The surface this nanobody covers is a hollow walled by helices and strands, together with the loops around its rim. It belongs to UDP-4-amino-4,6-dideoxy-N-acetyl-beta-L-altrosamine N-acetyltransferase from Alteromonadaceae.

Target sequence: MFEFKLMTADDLPQVLKWRTSKVVTQFMFTDIEADLHAQQQWFKRTKQDTSCCYWLIYYQEKAIGVLSINDIDVNHQSCSWGFYIGDENVRNLGGLIPPYFYNFVFSQTIIETITAEVMEHNQQVKKLHKLHGYQFIETLSQHVCKVEHYFDVDVFKLTKTAWLTKKRFAKFEASFERDVKLNVVLNTEIEKST

Starting nanobody: EVQLQASGGGLVQAGGSLRLSCAASRSVDFLYNAGWYRQAPGKQRELVASITSSGTAYYPDSVKGRFAISRDNAENTVYLQMNSLKPEDTAVYYCNTYDFFDKLFWGQGTQVTVSS

Backbone model:
């Protein structure tokens, strides 16, 4: 049973441990130092940033990773997102996470499209995105430079309409905790015209 | 509000120098990786310098030895020193930085024009 709880200051030591671990950092664009003070500064700023939100992923009442919504754009009704599994014992659960997020976003928020950026060589993620109904938009040439090597990044877009045709994923429902900031941004009720 | 502000561009003759600055607002910190990119008309944006959280810098061959990136954490600012400028360095220059979870912030561009 999955549950998504808002990240709190008490979670930061565990989140830092995951973020600096080999199993997580190998999939990130950047490597960072284990610096709790820098992380606390980052967290303080994210609490004031209406374009993003961070959750802990809980599986069977145990925190196993982090999920984020990013680049929330109310005018275009769009966002991006990402996640990682920090707990090595359940890393194989990663493939199950996206449908829970997509169902939440498209059924409980004003968001109509999700954008995803994938490094060109990450065929496994690209296959999963195609399974979920993403459409290829463009390639950003030499977008990321890691370890003195350039990577192209493929841009994909998932629409609410395309996702909702995927009936086999409808059962992937879980609670996403929301605070006042997130409710204001994601549930800006555009009242129907009369 | 502007989260990253790039400045210091302008017109310079070949062989000249310019120093670009990228200042972060109160909502963004240069605590993690940062970089400078450029885009000439009709070309794709390319990296010209990057610096890691630990201070390690990287440069592509086209600018190596001529450009230097640096960071001043006290001023929350990243710099690009450009020396021995060539006409092919003409472009709009952009800065960026990543946060703890690889969220990427871009600055507004500044025009650099190198005349022969």
């Amino acid at each position: 049973m999955f549950e998504f709880k808002l990240m709190t200051a008490d979670d930061l030591p565990q989140v830092l441990k995951w973020r600096t671990s080999k199993v997580v950092t190998q999939f990130m664009f950047t490597d960072i130092e284990a610096d709790l003070h820098a992380q606390q500064q980052w967290f303080k700023r994210t609490k004031q940033d209406t374009s993003c939100c961070y959750w802990l992923i809980y599986y069977q009442e145990k925190a196993i990773g982090v999920l984020s919504i990013n680049d929330i754009d109310v005018n275009h009704q769009s966002c991006s997102w990402g996640f990682y599994i920090g707990d090595e014992n359940v890393r194989n659960l990663g493939g199950l996470i996206p449908p829970y997020f997509y169902n939440f976003v498209f059924s409980q928020t004003i968001i109509e499209t999700i954008t995803a950026e994938v490094m060109e060589h990450n065929q496994q993620v690209k296959k999963l995105h195609k399974l979920h109904g993403y459409q290829f938009i463009e390639t950003l040439s030499q977008h990321v430079c890691k370890v003195e090597h350039y990577f192209d990044v493929d841009v994909f877009k998932l629409t609410k309409t395309a996702w909702l045709t995927k009936k086999r994923f409808a059962k992937f429902e879980a609670s996403f905790e929301r605070d006042v900031k997130l409710n204001v941004v994601l549930n800006t009720e555009i009242e129907k015209s009369t | 509000e502007v989260q990253l502000q790039a400045s210091g561009g302008g017109l310079v003759q070949a062989g000249g120098s310019l120093r670009l600055s990228c200042a972060a607002s109160r909502s963004v910190d240069f605590l993690y990786n940062a970089g400078w990119y450029r885009q000439a008309p009709g070309k794709q944006r390319e990296l010209v310098a990057s610096i890691t959280s630990s201070g390690t810098a990287y440069y592509p061959d086209s600018v190596k030895g001529r450009f230097a990136i640096s960071r001043d954490n006290a001023e929350n600012t990243v710099y690009l020193q450009m020396n021995s400028l060539k006409p092919e360095d003409t472009a709009v220059y952009y800065c960026n930085t990543y946060d703890f979870f690889d969220k990427l912030f871009w600055g507004q561009g500044t025009q650099v024009t190198v005349s022969s």

All structures and outcomes here are unverified predictions from a structural model, not measurements. Numbering runs sequentially along each chain rather than following an antibody scheme. Each round alters the parent, the best nanobody so far, and substitutions carry forward only where stated.

## Round 1: F100L

The nanobody's Phe100, in CDR3, nestles among target Val15, Leu16, Arg19, Ile32, Gln39 and Trp42, and its backbone hydrogen-bonds to Arg19. F100L is predicted to impair binding severely. No reliable pose emerges, perhaps because leucine cannot fill the space that suits an aromatic ring.

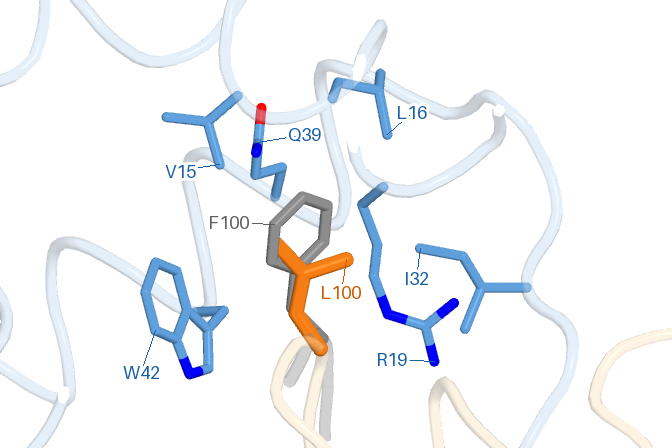
F100L near target Val15, Leu16, Arg19, Ile32, Gln39 and Trp42, with the old side chain gray, the new one orange and target residues blue. Only one of the repeated predictions is pictured each time, with dashes for its possible hydrogen bonds; the text goes by what most predictions agree on, which may be fewer bonds.

## Round 2: L31I

In CDR1, Leu31 rests against Ala38 and Gln41 on a target helix. With L31I, predicted binding falls sharply. The complex becomes uncertain, possibly because branching next to the backbone fits this loop poorly.

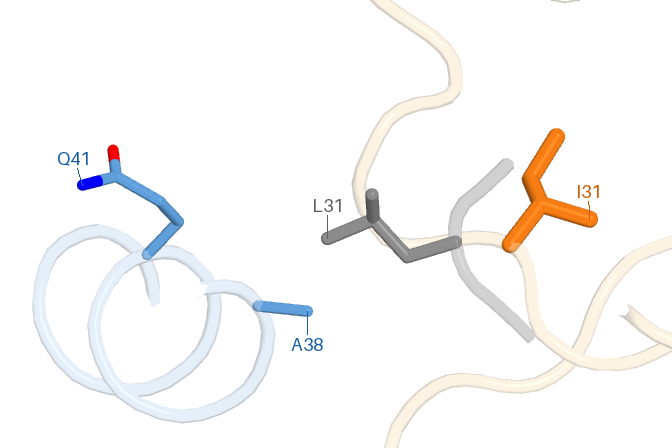
L31I beside target Ala38 and Gln41.

## Round 3: Y58F/F100V

CDR2's Tyr58 lies against target Cys145, Glu148 and Tyr150, while Phe100 occupies its pocket beside target Trp42. Y58F/F100V is predicted to impair binding greatly. The model cannot place this variant with confidence. Round 1 makes the loss of the Phe100 ring a plausible cause, but the substitutions are not separated.

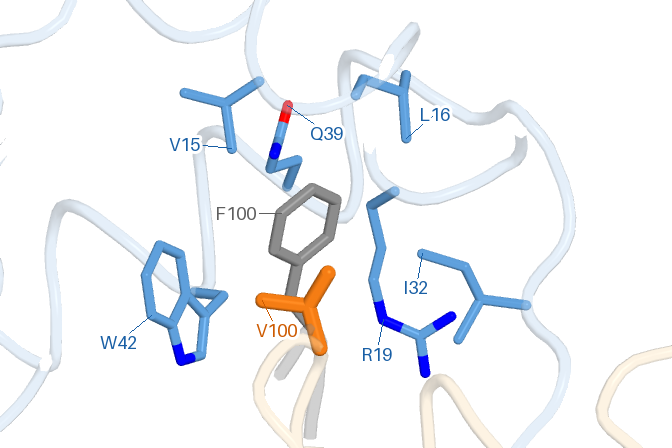
F100V among target Val15, Leu16, Arg19, Ile32, Gln39 and Trp42.

## Round 4: D102E

Asp102 of CDR3 forms a salt bridge with target Arg19, touches Met28 and Phe29, and hydrogen-bonds to Thr30 and the backbone of Phe29 and Thr30. A large impairment of binding is predicted for D102E. No dependable pose remains. The charge is unchanged, so this network probably needs aspartate's exact reach.

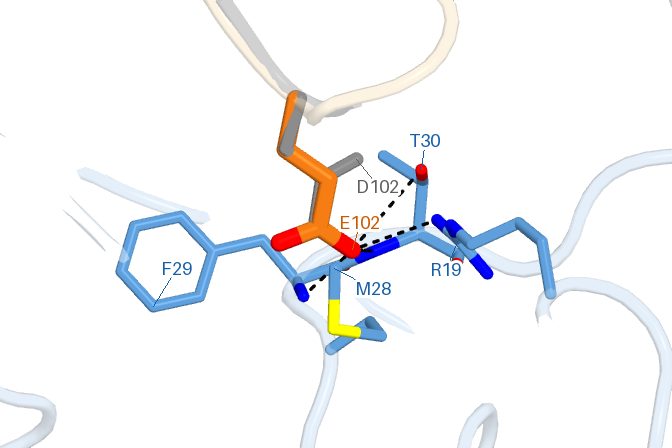
D102E with target Arg19, Met28, Phe29 and Thr30.

## Round 5: S53K

Ser53, in CDR2, only grazes target Asp31, Ile32 and Glu33. S53K is predicted to impair binding badly. Its placement is unresolved despite the nearby acids, so there may be too little room for lysine.

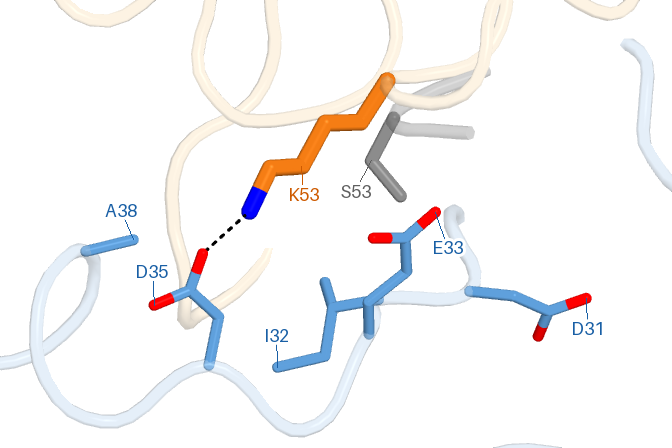
S53K near target Asp31, Ile32 and Glu33.

## Round 6: K103R

CDR3's Lys103 makes a salt bridge with target Asp49 and a hydrogen bond to Ser51. K103R is predicted to improve binding and enters the parent. Arginine keeps those partners, adds a salt bridge to target Asp71 and leans on Asn70, although the nanobody's Phe101 loses touch with target Met7. The broad guanidinium group probably spans the acids better than lysine's compact tip.

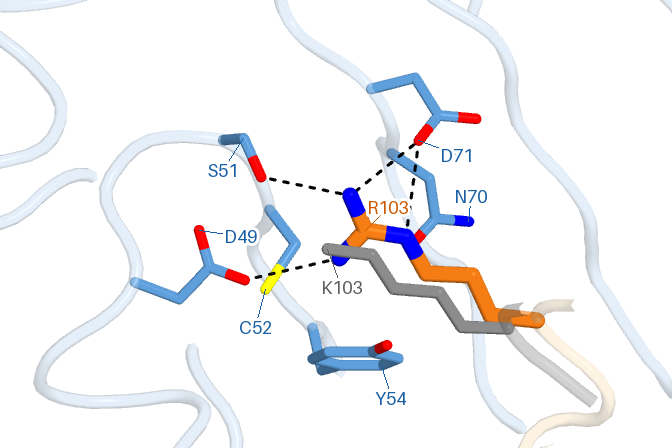
K103R with target Asp49, Ser51, Asn70 and Asp71.

## Round 7: F30G

Phe30 of CDR1 has no lasting contact with the target. For F30G, the model predicts greatly impaired binding. Glycine makes no steady contact either, but the nanobody's Asp29 loses its salt bridge to target Arg45, and its Leu31 leaves target Gln41. Phe30 may therefore hold the loop in shape for its neighbours.

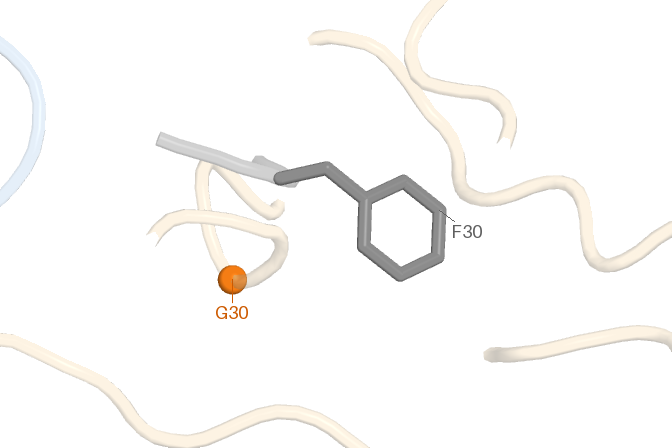
F30G, with the old binder laid onto the new pose and no target residue close enough to draw.

## Round 8: D102M

The nanobody's Asp102 still ties target Arg19 to the loop carrying Phe29 and Thr30. D102M is predicted to impair binding heavily. No trustworthy pose is found. Methionine cannot reproduce the polar network, and together with round 4 this suggests that both length and charge matter.

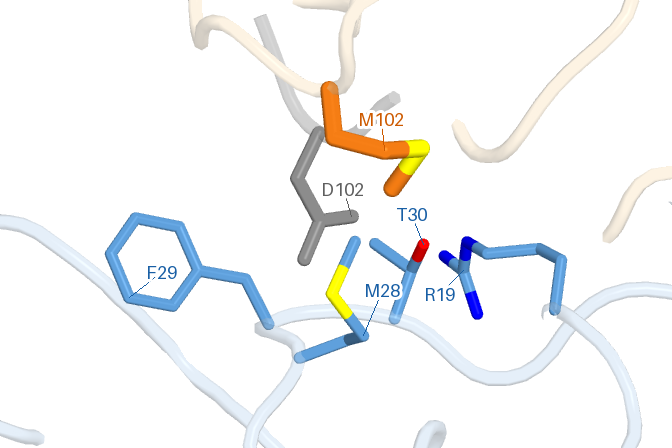
D102M, laid onto the earlier design's pose, with target Arg19, Met28, Phe29 and Thr30.

## Round 9: F101R

In the parent, CDR3's Phe101 lies on target Tyr54, Val66, Ser68 and Tyr84. Binding is predicted to be much impaired by F101R. Arginine touches only target Tyr54 and Asn70. New hydrogen bonds form elsewhere, to target Asp31, Glu33 and Glu148, but the nanobody's Asp99 loses its bond to target Trp42. A long cation probably sits badly on this uncharged patch.

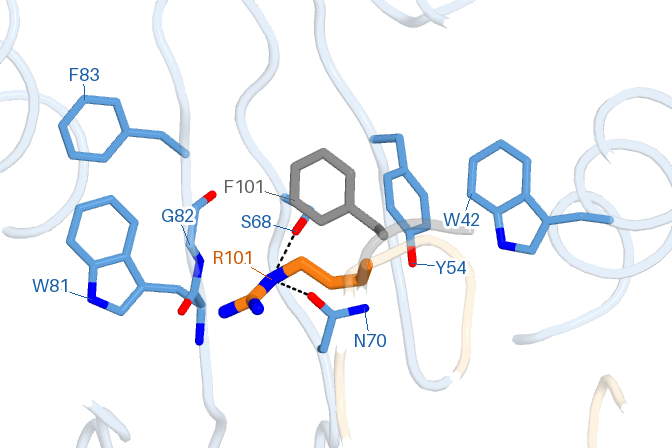
F101R near target Trp42, Tyr54, Ser68 and Asn70.

## Round 10: D99T

Asp99, also in CDR3, lies against target Trp42 and hydrogen-bonds to it. D99T is predicted to impair binding. Threonine holds no steady contact, and although the nanobody's Leu31 and Tyr32 now reach that tryptophan, its Phe100 loses target Leu16. The carboxylate likely helps seat CDR3.

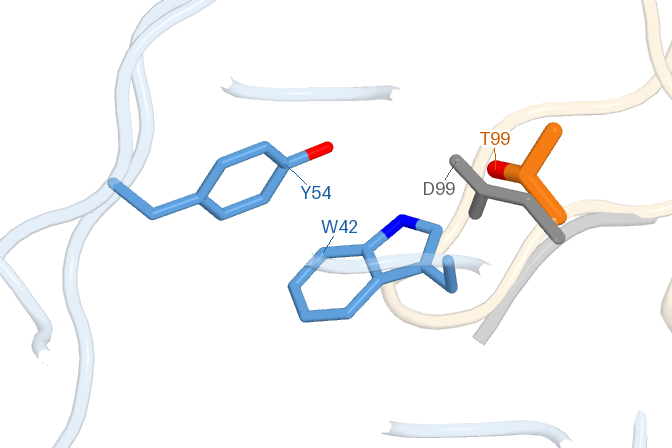
D99T beside target Trp42 and Tyr54.

## Round 11: V28F/F101M

CDR1's Val28 brushes target Arg45, and Phe101 covers the patch around target Tyr54 and Tyr84. The prediction for V28F/F101M is impaired binding. Phe28 settles against target Arg45, while Met101 meets target Trp42, Tyr54, Val66 and Tyr84. These contacts do not explain the decline, and neither substitution can be singled out.

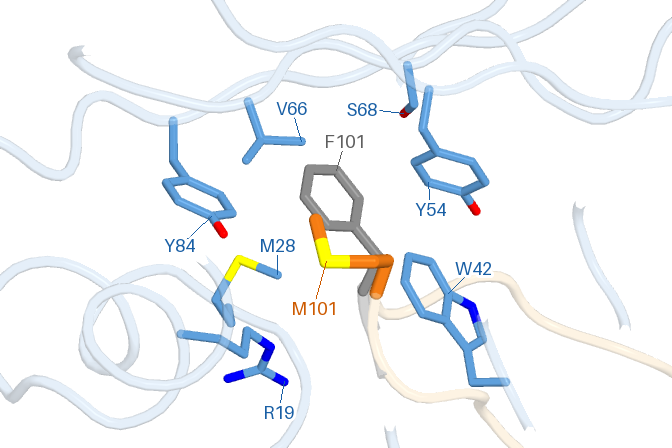
F101M with target Trp42, Tyr54, Val66 and Tyr84.

## Round 12: Y58H/F101N

The parent's Tyr58 touches target Glu148, and its Phe101 contacts target Tyr54, Val66, Ser68 and Tyr84. Y58H/F101N is predicted to improve binding, so both substitutions carry forward. His58 stays against target Glu148, while Asn101 retains only target Tyr54. The contacts offer no clear explanation and the credit cannot be divided, but position 101 apparently can do without a ring.

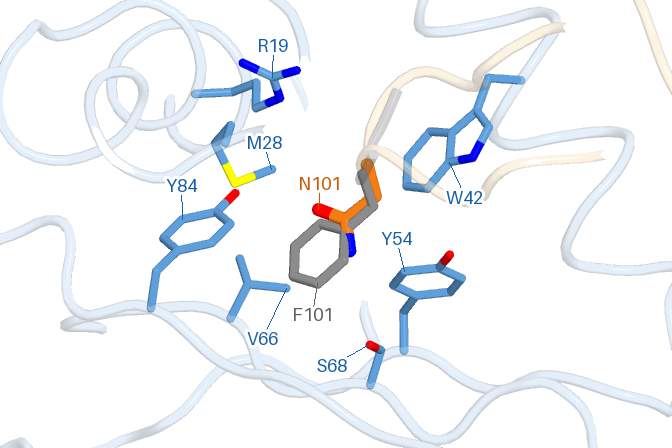
F101N with target Trp42, Tyr54, Val66, Ser68 and Tyr84.

## Round 13: D99F/N101I

The nanobody's Asp99 now bridges to target Arg45 as well as bonding to Trp42, and its Asn101 touches target Tyr54. D99F/N101I is predicted to impair binding severely. No convincing pose results. Removing the carboxylate may contribute, as in round 10, but isoleucine could also be responsible.

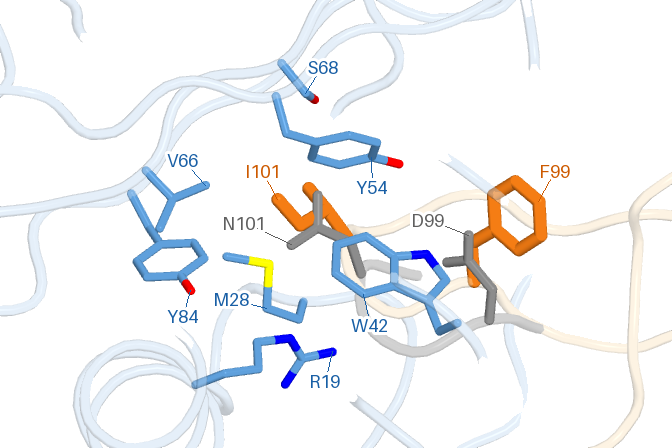
D99F/N101I in the region of target Trp42, Tyr54 and Tyr84.

## Round 14: L104K

Leu104 of CDR3 makes only glancing contact with target His143. Predicted binding improves with L104K, which joins the parent. Lysine forms a salt bridge with target Glu117 and a hydrogen bond to His143. The nanobody's framework residues Tyr37 and Gln44 also gain hydrogen bonds, to the target backbone at His143 and Thr139 respectively. The new charge probably engages a polar site that leucine could not use.

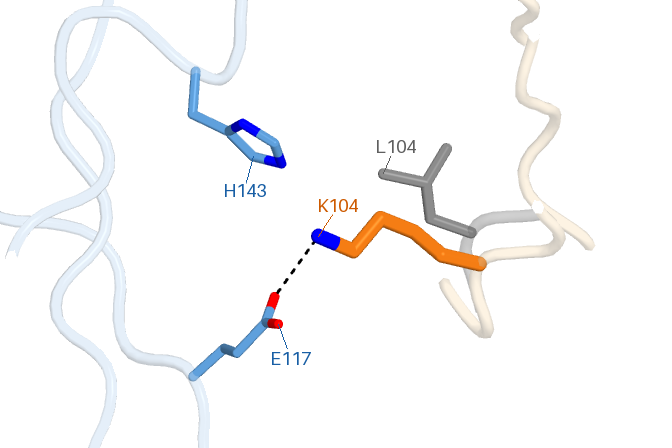
L104K with target Glu117 and His143.

## Round 15: Y32G/Y98R

CDR1's Tyr32 rests on target Ile32, and CDR3's Tyr98 on target Phe29 and Thr30. Together, Y32G/Y98R are predicted to impair binding substantially. Arg98 keeps the old partners and adds a salt bridge to target Glu117, but Gly32 has no steady contact, and the nanobody's Arg26 and Asp29 lose contacts with target Arg45. A loosened CDR1 may outweigh the new bridge, though neither substitution is tested alone.

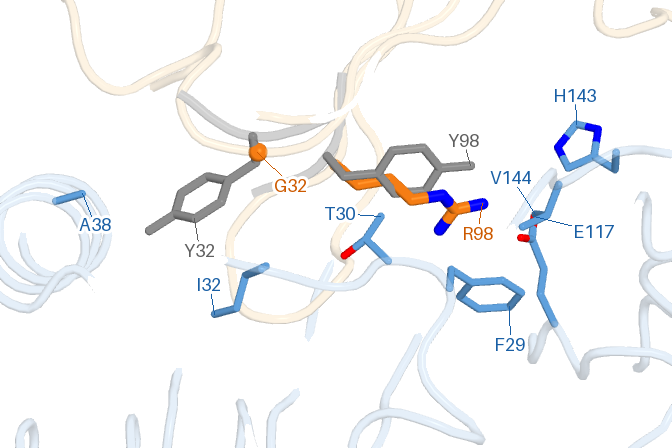
Y32G/Y98R near target Phe29, Thr30, Ile32 and Glu117.

## Round 16: N101Q/R103L

The nanobody's Asn101 now touches target Trp42 and Tyr54, while its Arg103 engages target Asp49, Ser51, Asn70 and Asp71. The model predicts that N101Q/R103L will greatly impair binding. Gln101 adds a hydrogen bond to target Tyr84, but Leu103 merely rests against target Cys52 and Asn70. The lost salt bridges are a likely cause, although glutamine's share is unknown.

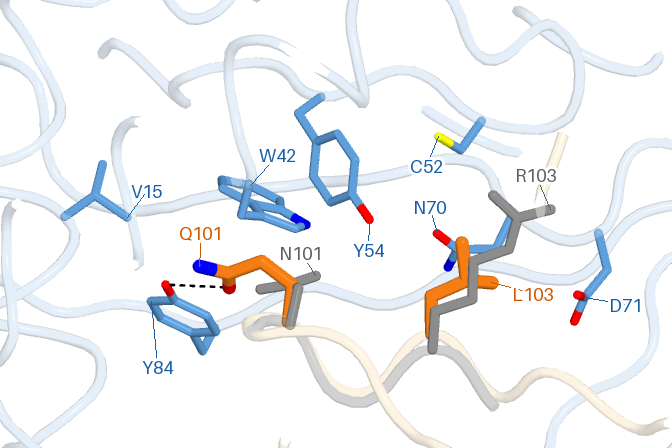
N101Q/R103L with target Trp42, Cys52, Tyr54, Asn70, Asp71 and Tyr84.

## The resulting nanobody

The best design is the parent from round 14, carrying Y58H/F101N/K103R/L104K. It has a confidently modelled interface and is predicted to bind far better than the starting nanobody.

Final nanobody: EVQLQASGGGLVQAGGSLRLSCAASRSVDFLYNAGWYRQAPGKQRELVASITSSGTAHYPDSVKGRFAISRDNAENTVYLQMNSLKPEDTAVYYCNTYDFNDRKFWGQGTQVTVSS

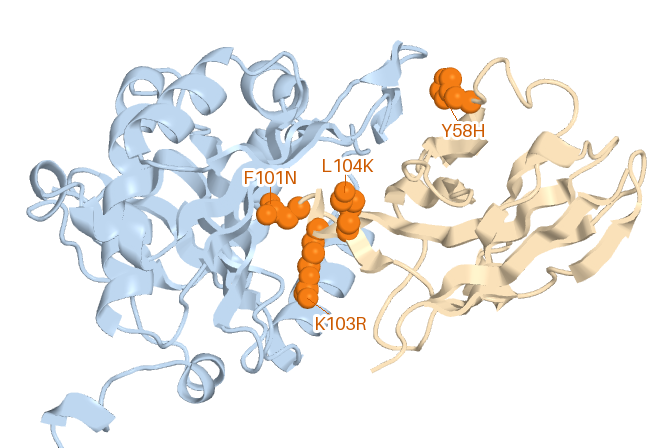
The whole final complex, with the target pale blue, the binder pale orange and side chains that differ from the start as orange spheres.

## What this target wants

The predictions favor an interface carried by CDR3: phenylalanine at 100 in the pocket beside target Trp42, aspartate at 99 bonding to that tryptophan, and aspartate at 102 joining target Arg19 to the Phe29 and Thr30 loop. They also favor positive charges with acidic partners, namely arginine at 103 for target Asp49 and Asp71, and lysine at 104 for target Glu117. Asparagine at 101 and histidine at 58 are supported only as a pair.

In CDR1, the predictions favor keeping Phe30, Leu31 and, less certainly, Tyr32. They argue against smaller aliphatic side chains at 100, longer ones at 102, losing the acid at 99, and placing lysine at 53 or arginine at 101.